# Antibody variants against a *Didymodactylos carnosus* fatty-acid binding domain

The target is the cytosolic fatty-acid binding proteins domain-containing protein from *Didymodactylos carnosus*.

Target sequence (residues unprefixed below): MASSRDSEVEKLKGTWDYIDGENFDDFMKELVEFNETRADGAEVKGTITFSNGRWVHKAVDKDGKVAMVERYIDEKGQQQVVMTCGKVTAKRWYKRV

Starting antibody Fv (heavy chain H:, light chain L:, each numbered sequentially): VH: QVQLKQSGAELMKPGASVKISCKATGYTFTNYYMEWVKQRPGHGLEWIGEINPRRGRTNYNEKFKGKATLTADTSSNTAYMQLSSLTSEDSAVYYCAREEVDPDNPFQFGGLYFWGQGTSVTVSS VL: DIQLTQSPASLSASVGETVTITCRASGNEDLYIAWYQQKQGKSPQLLVYNIDSLADGVPSRFSGSGSGTQYSLKINSLQPEDFGNYYCQHYDFSSITFGGGTKLELK

Predicted structure:
Amino acid sequence: MASSRDSEVEKLKGTWDYIDGENFDDFMKELVEFNETRADGAEVKGTITFSNGRWVHKAVDKDGKVAMVERYIDEKGQQQVVMTCGKVTAKRWYKRV
Amino acid sequence: QVQLKQSGAELMKPGASVKISCKATGYTFTNYYMEWVKQRPGHGLEWIGEINPRRGRTNYNEKFKGKATLTADTSSNTAYMQLSSLTSEDSAVYYCAREEVDPDNPFQFGGLYFWGQGTSVTVSS
Amino acid sequence: DIQLTQSPASLSASVGETVTITCRASGNEDLYIAWYQQKQGKSPQLLVYNIDSLADGVPSRFSGSGSGTQYSLKINSLQPEDFGNYYCQHYDFSSITFGGGTKLELK
Repeated sequence: MASSRDSEVEKLKGTWDYIDGENFDDFMKELVEFNETRADGAEVKGTITFSNGRWVHKAVDKDGKVAMVERYIDEKGQQQVVMTCGKVTAKRWYKRV
Repeated sequence: QVQLKQSGAELMKPGASVKISCKATGYTFTNYYMEWVKQRPGHGLEWIGEINPRRGRTNYNEKFKGKATLTADTSSNTAYMQLSSLTSEDSAVYYCAREEVDPDNPFQFGGLYFWGQGTSVTVSS
Repeated sequence: DIQLTQSPASLSASVGETVTITCRASGNEDLYIAWYQQKQGKSPQLLVYNIDSLADGVPSRFSGSGSGTQYSLKINSLQPEDFGNYYCQHYDFSSITFGGGTKLELK
């Protein structure tokens, strides 16, 4: 039987159509620099947590810079993907098909 | 939209050097690593190395250190690979390809989706 | 570096058959595996990334799977355009390694 956490994660699954996004190019600029600073020969592994309907993947490089991906379903039933690297935030959002 | 256009075929003599170009259009050149791949007939695909075009930082396959030199010119959005001291073993098709992130999890490798058309280098005796 | 062993090296099949190509890694878990198709005279085309994610425009008859050191590409109901070479690929954040390839030929 699935736990309540598994049931909330299941709401993120399925078929989703891309609606739009913003700031992804600025996020990629920061992400490419984040990738330059991670430990050689070992990925700085992130942690994945799920609480309050939000899936969060967080990674920290060797200099303490944070990169994060957060997923949740908003009040309109759309999936929001929020990506942060350093001080830059990008978003992509989807509708369920 | 995203396009990687490589320079034309090269016929070279042993001992010479050759420089191959890969011009990028349709995206922000400095936001993605560029990968280089060698393909000899009958030998499959072999990774040469990568470059961060904004920083100029490179990572090479050990087999290609001293053979290949990767550079990038951000004013022309063009990546370059120079091969030195050519031998018949360098006769191959060479590709550039853009590294992708997974758009739904940018910590994940998204593969090599956009490739150049390849540049044939032939080293004659 | 991780070595990738693809099998089989070549495979003959008919249109409509289902085939599976395998890729065995020399070690480690949590591998980033991608699959490519290459038709003669063309650049490689990405089919699958991150083990089981289909690239844009790839038909659903392609699927990837695997864990640990064993990974597979499955092609259901082969079509005439599926014949060619297939490569697996590993990524470890500092290097890229390709498998030796599998030639898929029309029987």

All structures and binding effects here are computed predictions, and none has been measured in an experiment.

## The heavy-chain loops and the target's helical surface

The first variant pairs H:N31M in CDR-H1 with H:P103Y in CDR-H3. H:N31 hydrogen-bonds to the side chain and backbone of target D25 and rests against M28 and K29, while H:P103 lies against R92. The modelled interface deteriorates sharply, and the starting sequence remains the working design. No reliable binding pose emerges. Methionine cannot reproduce the amide's hydrogen bonds and tyrosine adds considerable bulk, so either could be responsible.

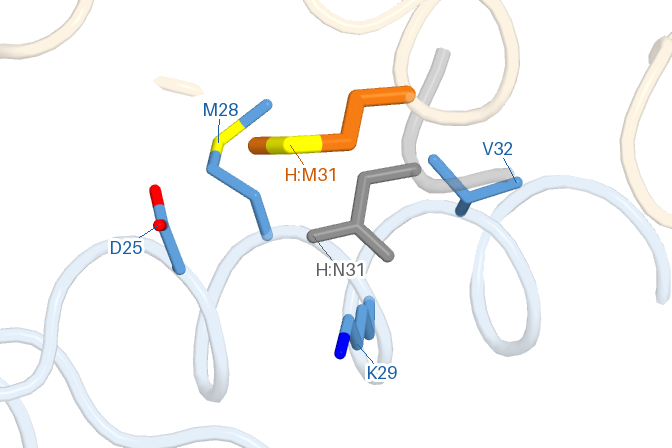
H:N31M near target D25, M28, K29 and V32, with the old side chain gray, the new one orange and target residues blue. Throughout, dashed lines are the polar contacts of just the one model drawn; only those that persist from model to model count as bonds in the text.

Next come H:R54I, H:V101N and L:S94V together. H:R54, in CDR-H2, forms a salt bridge with E33 and a hydrogen bond to the K29 backbone. H:V101 touches M28, and L:S94 has no consistent target contact. This variant is far inferior by the score and is dropped. The model cannot place it with confidence. Removing a charge pair while putting a polar amide beside a methionine may be too costly, though the effects cannot be separated.

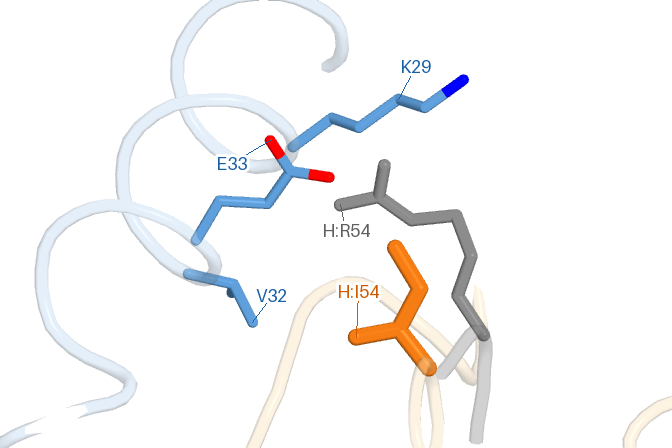
H:R54I with target K29, V32 and E33.

H:N52L, on its own, replaces a CDR-H2 asparagine that sits against E36 and hydrogen-bonds to it. The modelled interaction gets much weaker, and the mutation is not kept. The binding geometry becomes uncertain. Leucine is close to asparagine in size but cannot donate a side-chain hydrogen bond, which suggests that the E36 carboxylate needs a polar partner here.

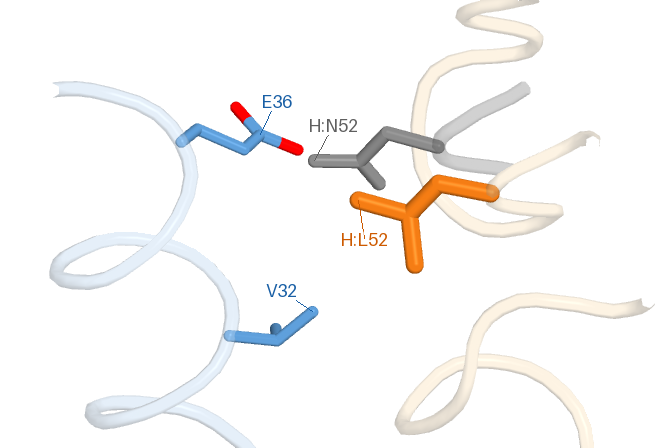
H:N52L beside target V32 and E36.

In the same loop, H:R55Y changes an arginine that is salt-bridged to E33. The result is a large deterioration of the modelled interface, so arginine stays. Again there is no dependable pose to inspect. A neutral, rigid ring is probably a poor substitute for a flexible cation next to this acidic stretch of helix.

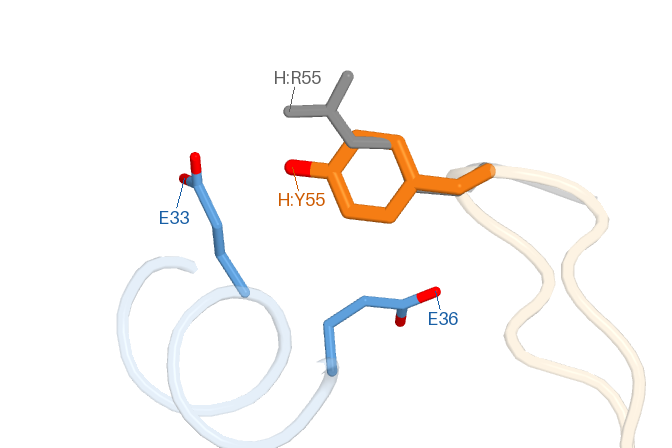
H:R55Y with target E33 and E36.

## CDR-H3 and the surrounding contacts

The following variant combines H:R57L, H:F107W and L:F93M. H:R57 forms a salt bridge with E36, H:F107 covers the strand residues H57, A59, A67, M68 and V69 of the target, and L:F93 meets R38 and E43. By the score it is inferior, and none of the mutations is retained.

The antibody shifts on the target. H:L57 still touches E36 but cannot pair with its charge, H:W107 reaches F34 and K58 while leaving V69, and L:M93 keeps only E43. Salt bridges appear from H:E50 and H:E99 to R38 and from H:R55 to E36, but the hydrogen bonds from H:Y33 to E36 and H:D104 to R71 disappear. The new charge pairs apparently do not make up for the disturbed fit.

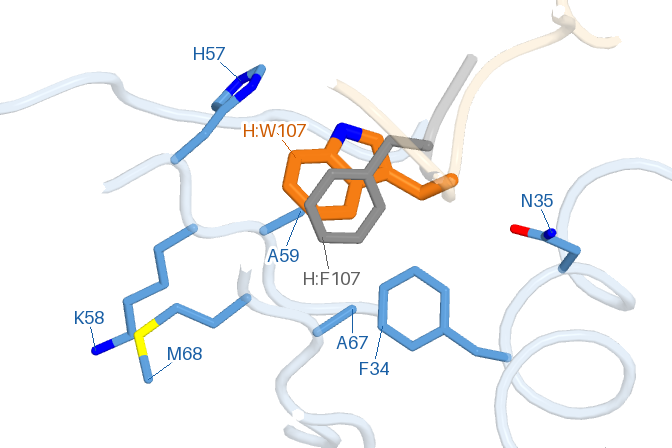
H:F107W among target F34, N35, H57, K58, A59, A67 and M68.

H:R54I now appears alone, changing the arginine that engages E33 and the K29 backbone. The modelled interaction gets weaker, and the working design is unchanged. Isoleucine lies against V32 and E33, but this nonpolar contact seems worth less than the polar ones it replaces. The loss is smaller than in the earlier combination, so H:V101N, L:S94V or both probably added to that one.

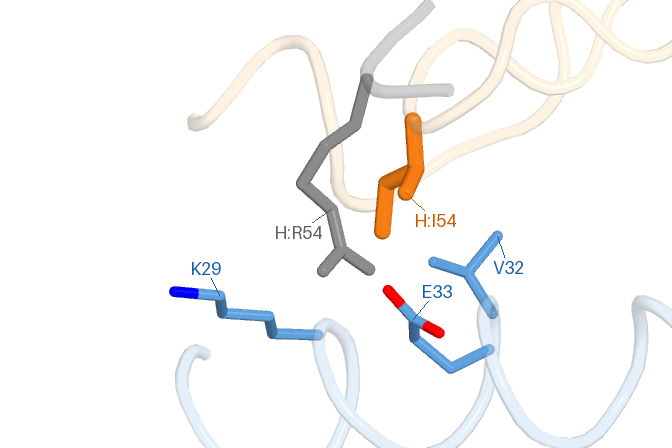
H:R54I, as a single mutation, with target K29, V32 and E33.

H:P103F puts an aromatic ring in place of the CDR-H3 proline beside R92. The modelled interface deteriorates, and proline is retained. The ring reaches F24 and M83 as well as R92, and its backbone hydrogen-bonds to R71. H:F107 also picks up L31 of the target. However, H:D104 trades its hydrogen bonds to R71 and Y94 for a salt bridge with R71, and H:P106 leaves M83. The added bulk likely unsettles its neighbours in the loop.

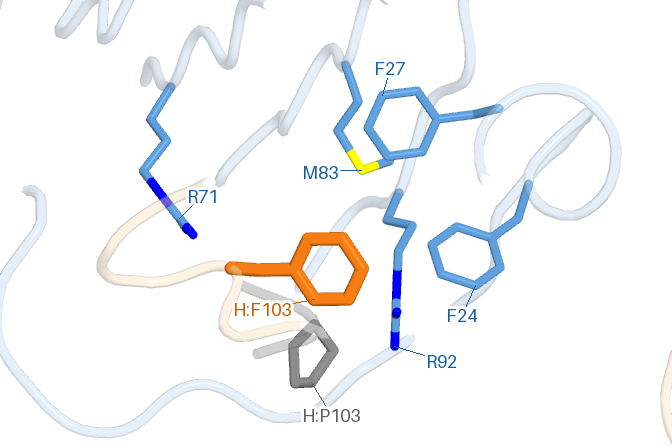
H:P103F with target F24, F27, R71, M83 and R92.

## CDR-H1, CDR-L3 and their neighbours

H:N31E changes only the asparagine that hydrogen-bonds to D25 and touches M28 and K29. The modelled interaction becomes far weaker, and the variant is set aside. Its pose is unresolved. Glutamate brings a negative charge toward D25 and D26 and, like the methionine tried earlier, is longer than asparagine. Length combined with the loss of a hydrogen-bond donor is a plausible cause.

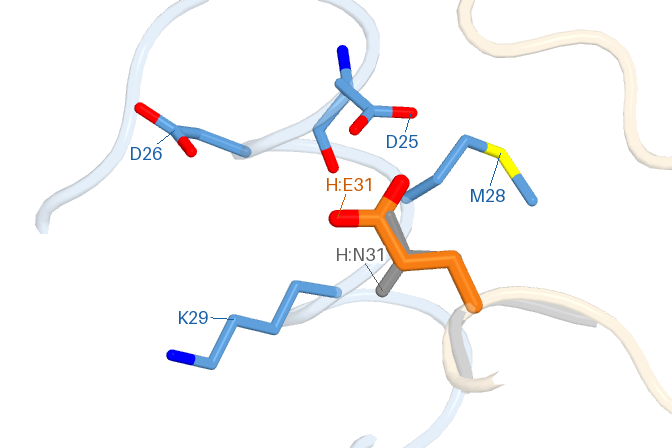
H:N31E laid onto the earlier design's pose, with target D25, D26, M28 and K29.

L:S95T adds a methyl group to a CDR-L3 serine that has no lasting contact with the target. The variant is superior by the score and becomes the working design. Threonine makes no steady target contact either, so the contacts do not explain the gain.

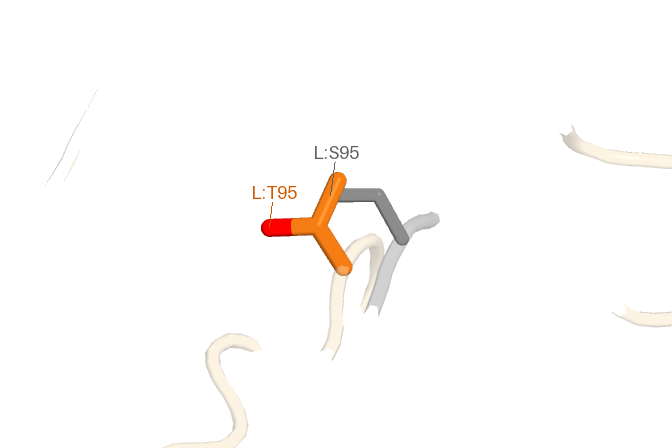
L:S95T, with no target residue close enough to be drawn.

The next variant carries H:T28R, H:Y33H and H:N52I. H:T28 hydrogen-bonds to D25, while H:Y33 and H:N52 both hydrogen-bond to E36, with the tyrosine also touching N35. The modelled interface deteriorates greatly, and these mutations are discarded.

H:R28 forms salt bridges with D25 and D26, and H:R57 gains one with D40. Yet H:H33 only grazes V32 and N35, and H:I52 meets E36 without a hydrogen bond. H:N31 also loses a hydrogen bond to D25, and H:R54 comes close to the like-charged K29. Stripping polar partners from E36 is a likely contributor, consistent with H:N52L.

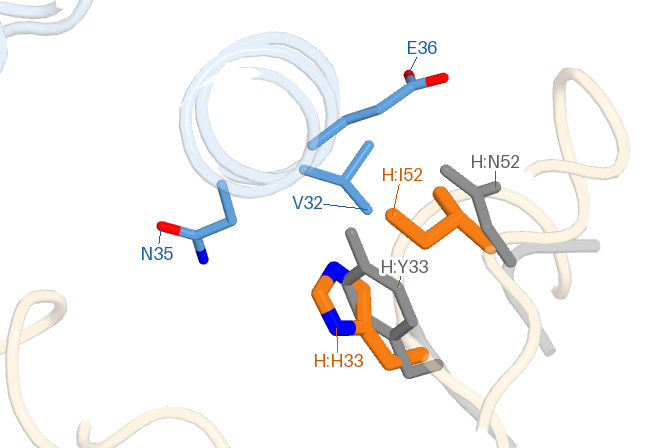
H:Y33H and H:N52I with target V32, N35 and E36.

H:Y32H and H:F107I are tried together. H:Y32 rests on M28. H:F107 contacts target L31 and the strand patch from H57 to V69, and its backbone hydrogen-bonds to R38. The modelled interaction gets stronger, and both mutations enter the working design.

H:H32 only brushes M28 and V32. H:I107 keeps L31, H57, A67, V69 and the R38 bond, but gives up A59 and M68. Elsewhere, H:N105 reaches W55 and the L:D30 backbone bonds to K45, while H:D104 loses its hydrogen bond to Y94. A smaller hydrophobic side chain may let CDR-H3 settle more comfortably, though neither mutation is tested alone.

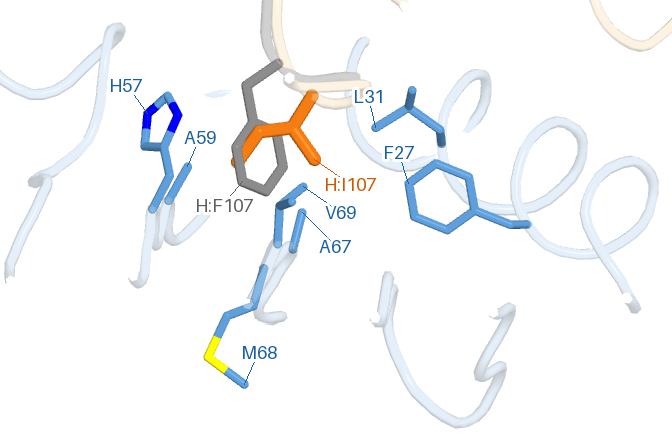
H:F107I among target F27, L31, H57, A59, A67, M68 and V69.

## The CDR-H3 tip and the target's strands

H:N31D and H:P103E introduce acids in separate loops. At this point H:N31 bonds to the D25 backbone and touches M28 and K29, while H:P103 makes only glancing contact with R92 and Y94. The modelled interaction is essentially unchanged, so the working design stands.

H:D31 keeps M28 but sits near the like charge of D25. H:E103 lies against F24 and forms a salt bridge with R92. Hydrogen bonds form from H:D104 to Y94 and H:N52 to E33, while H:P106 loses V69 and some light-chain contacts with K45 go. Gains and losses may cancel. Aspartate also matches asparagine in length, which hints that charge alone does not explain H:N31E.

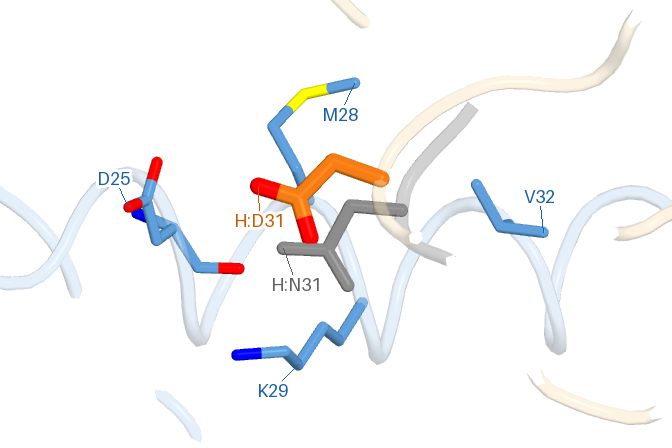
H:N31D with target D25, M28, K29 and V32.

H:P103E, at the proline skimming R92 and Y94, is next paired with H:P106L. H:P106 nestles among F24, F27, V69 and M83. This combination is greatly inferior by the score and is not carried forward.

H:E103 again pairs with R92, but the binding pose moves. H:L106 occupies much of the patch that H:I107 had covered and bonds through its backbone to N35, while H:I107 reaches V44. H:V101 exchanges M28 for target L31, and H:N31 loses K29 and its bond to the D25 backbone. Since H:P103E was tolerated in the previous pairing, suspicion falls on H:P106L, which removes a ring that may hold the loop in shape.

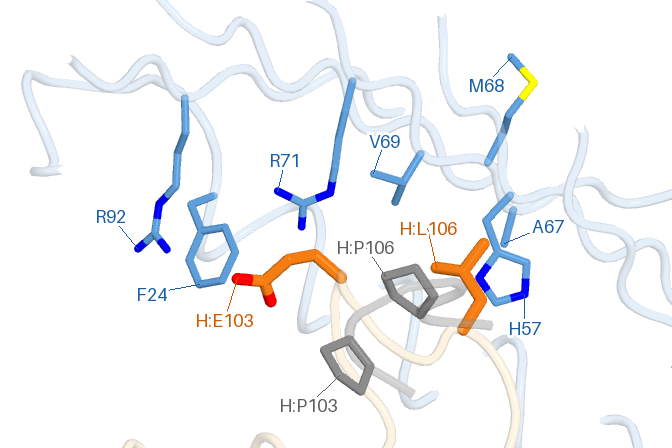
H:P106L and H:P103E, with the old binder laid onto the new pose, near target F24, H57, A67, M68, V69, R71 and R92.

H:R57Y and H:N105F each install an aromatic side chain. H:R57 is salt-bridged to E36, while H:N105 lies against target W55 and H57 and hydrogen-bonds to the latter. The modelled interface deteriorates severely, and the variant is dropped. No trustworthy pose is found. Both sites lose a polar interaction and gain a rigid ring, and either change could account for the result.

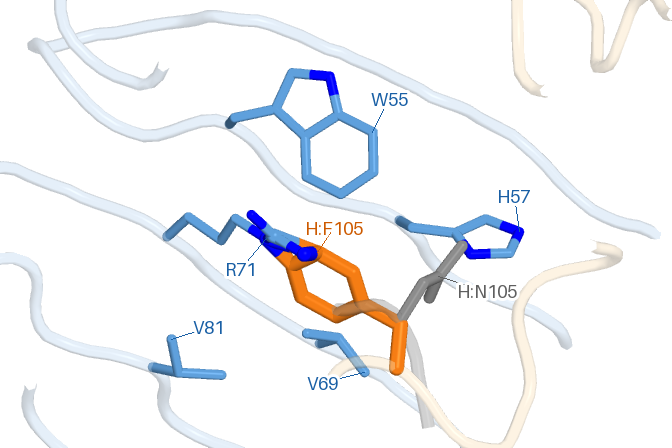
H:N105F with target W55, H57, V69, R71 and V81.

Another variant combines H:N105H, at that same asparagine beside W55 and H57, with L:D92L, at a CDR-L3 aspartate lacking any regular target contact. The modelled interaction is much weaker, leaving the working design as it is. The placement of the antibody is again uncertain. Histidine can hydrogen-bond, so its ring may simply be too large here, although an indirect effect of L:D92L remains possible.

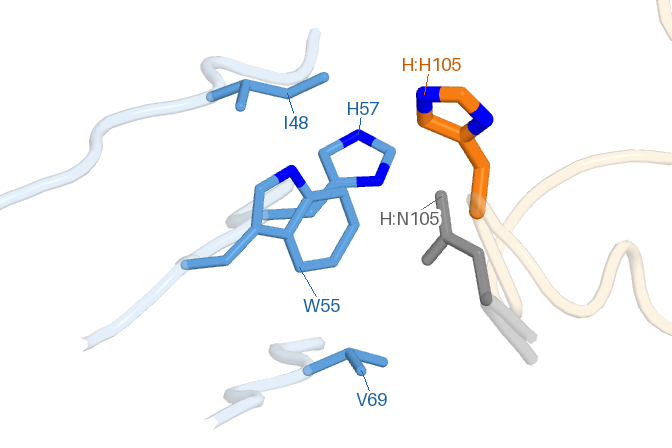
H:N105H with target I48, W55, H57 and V69.

H:H32S, H:R55K and H:N105D then come together. H:H32 lightly touches M28 and V32, H:R55 pairs with E33, and H:N105 contacts target W55 and H57. The modelled interface improves, and the working design takes all of these mutations.

H:S32 just brushes V32. H:K55 preserves the E33 salt bridge and also lies against that residue, and H:D105 keeps W55 and the hydrogen bond to H57. H:Y33 draws closer to E36, H:N52 bonds to E33 and H:I107 regains M68. Contacts from H:N31 to K29, H:P106 to V69 and H:I107 to L31 are lost. Preserving the charge at H:55 and the size at H:105 probably allows small adjustments in fit, but no single mutation can be credited.

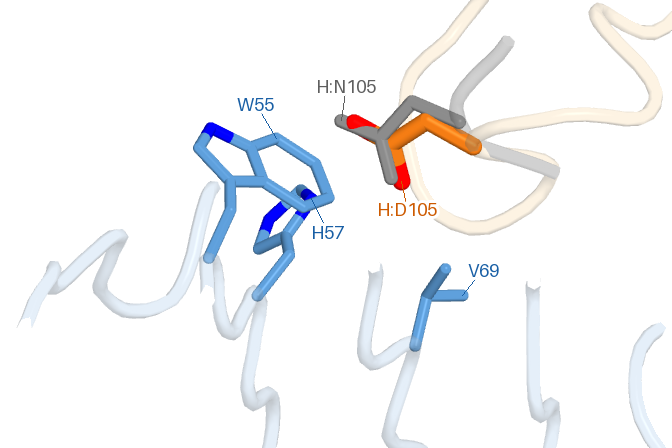
H:N105D with target W55, H57 and V69.

## The interface as a whole

The best design overall carries H:Y32S, H:R55K, H:N105D, H:F107I and L:S95T. It is far superior to the start by the score, and its interface is predicted with confidence.

Final sequence: VH: QVQLKQSGAELMKPGASVKISCKATGYTFTNSYMEWVKQRPGHGLEWIGEINPRKGRTNYNEKFKGKATLTADTSSNTAYMQLSSLTSEDSAVYYCAREEVDPDDPIQFGGLYFWGQGTSVTVSS VL: DIQLTQSPASLSASVGETVTITCRASGNEDLYIAWYQQKQGKSPQLLVYNIDSLADGVPSRFSGSGSGTQYSLKINSLQPEDFGNYYCQHYDFSTITFGGGTKLELK

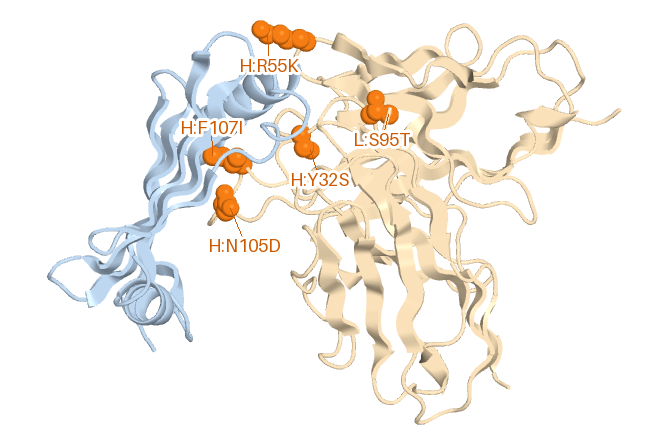
The whole final complex, with the target pale blue, the binder pale orange and side chains that differ from the start as orange spheres.

On the target's acidic helical surface, the predictions favor positive charges and hydrogen-bond donors. E33 pairs with H:R54 and H:K55, and E36 with H:R57 and the hydroxyl of H:Y33, while H:N52 hydrogen-bonds to both glutamates. D25 is served by the short polar side chains H:T28 and H:N31.

In CDR-H3, they favor compact residues. H:V101 meets M28, H:P103 and H:P106 lie against F24, and the latter also contacts F27 and M83. H:I107 covers the strand patch around A67 and V69. H:D104 bonds to Y94, and a short polar residue at H:105 bonds to target H57. The light chain adds contacts with N35, R38 and K45.

The predictions argue against replacing the polar CDR-H2 contacts with hydrophobic or aromatic residues and against lengthening H:31. Less certainly, because these changes came in combinations, they also disfavor rings at H:105 and loss of the proline at H:106. Added bulk or a new salt bridge does not by itself strengthen predicted binding when neighbouring hydrogen bonds or the fit of the loop are lost.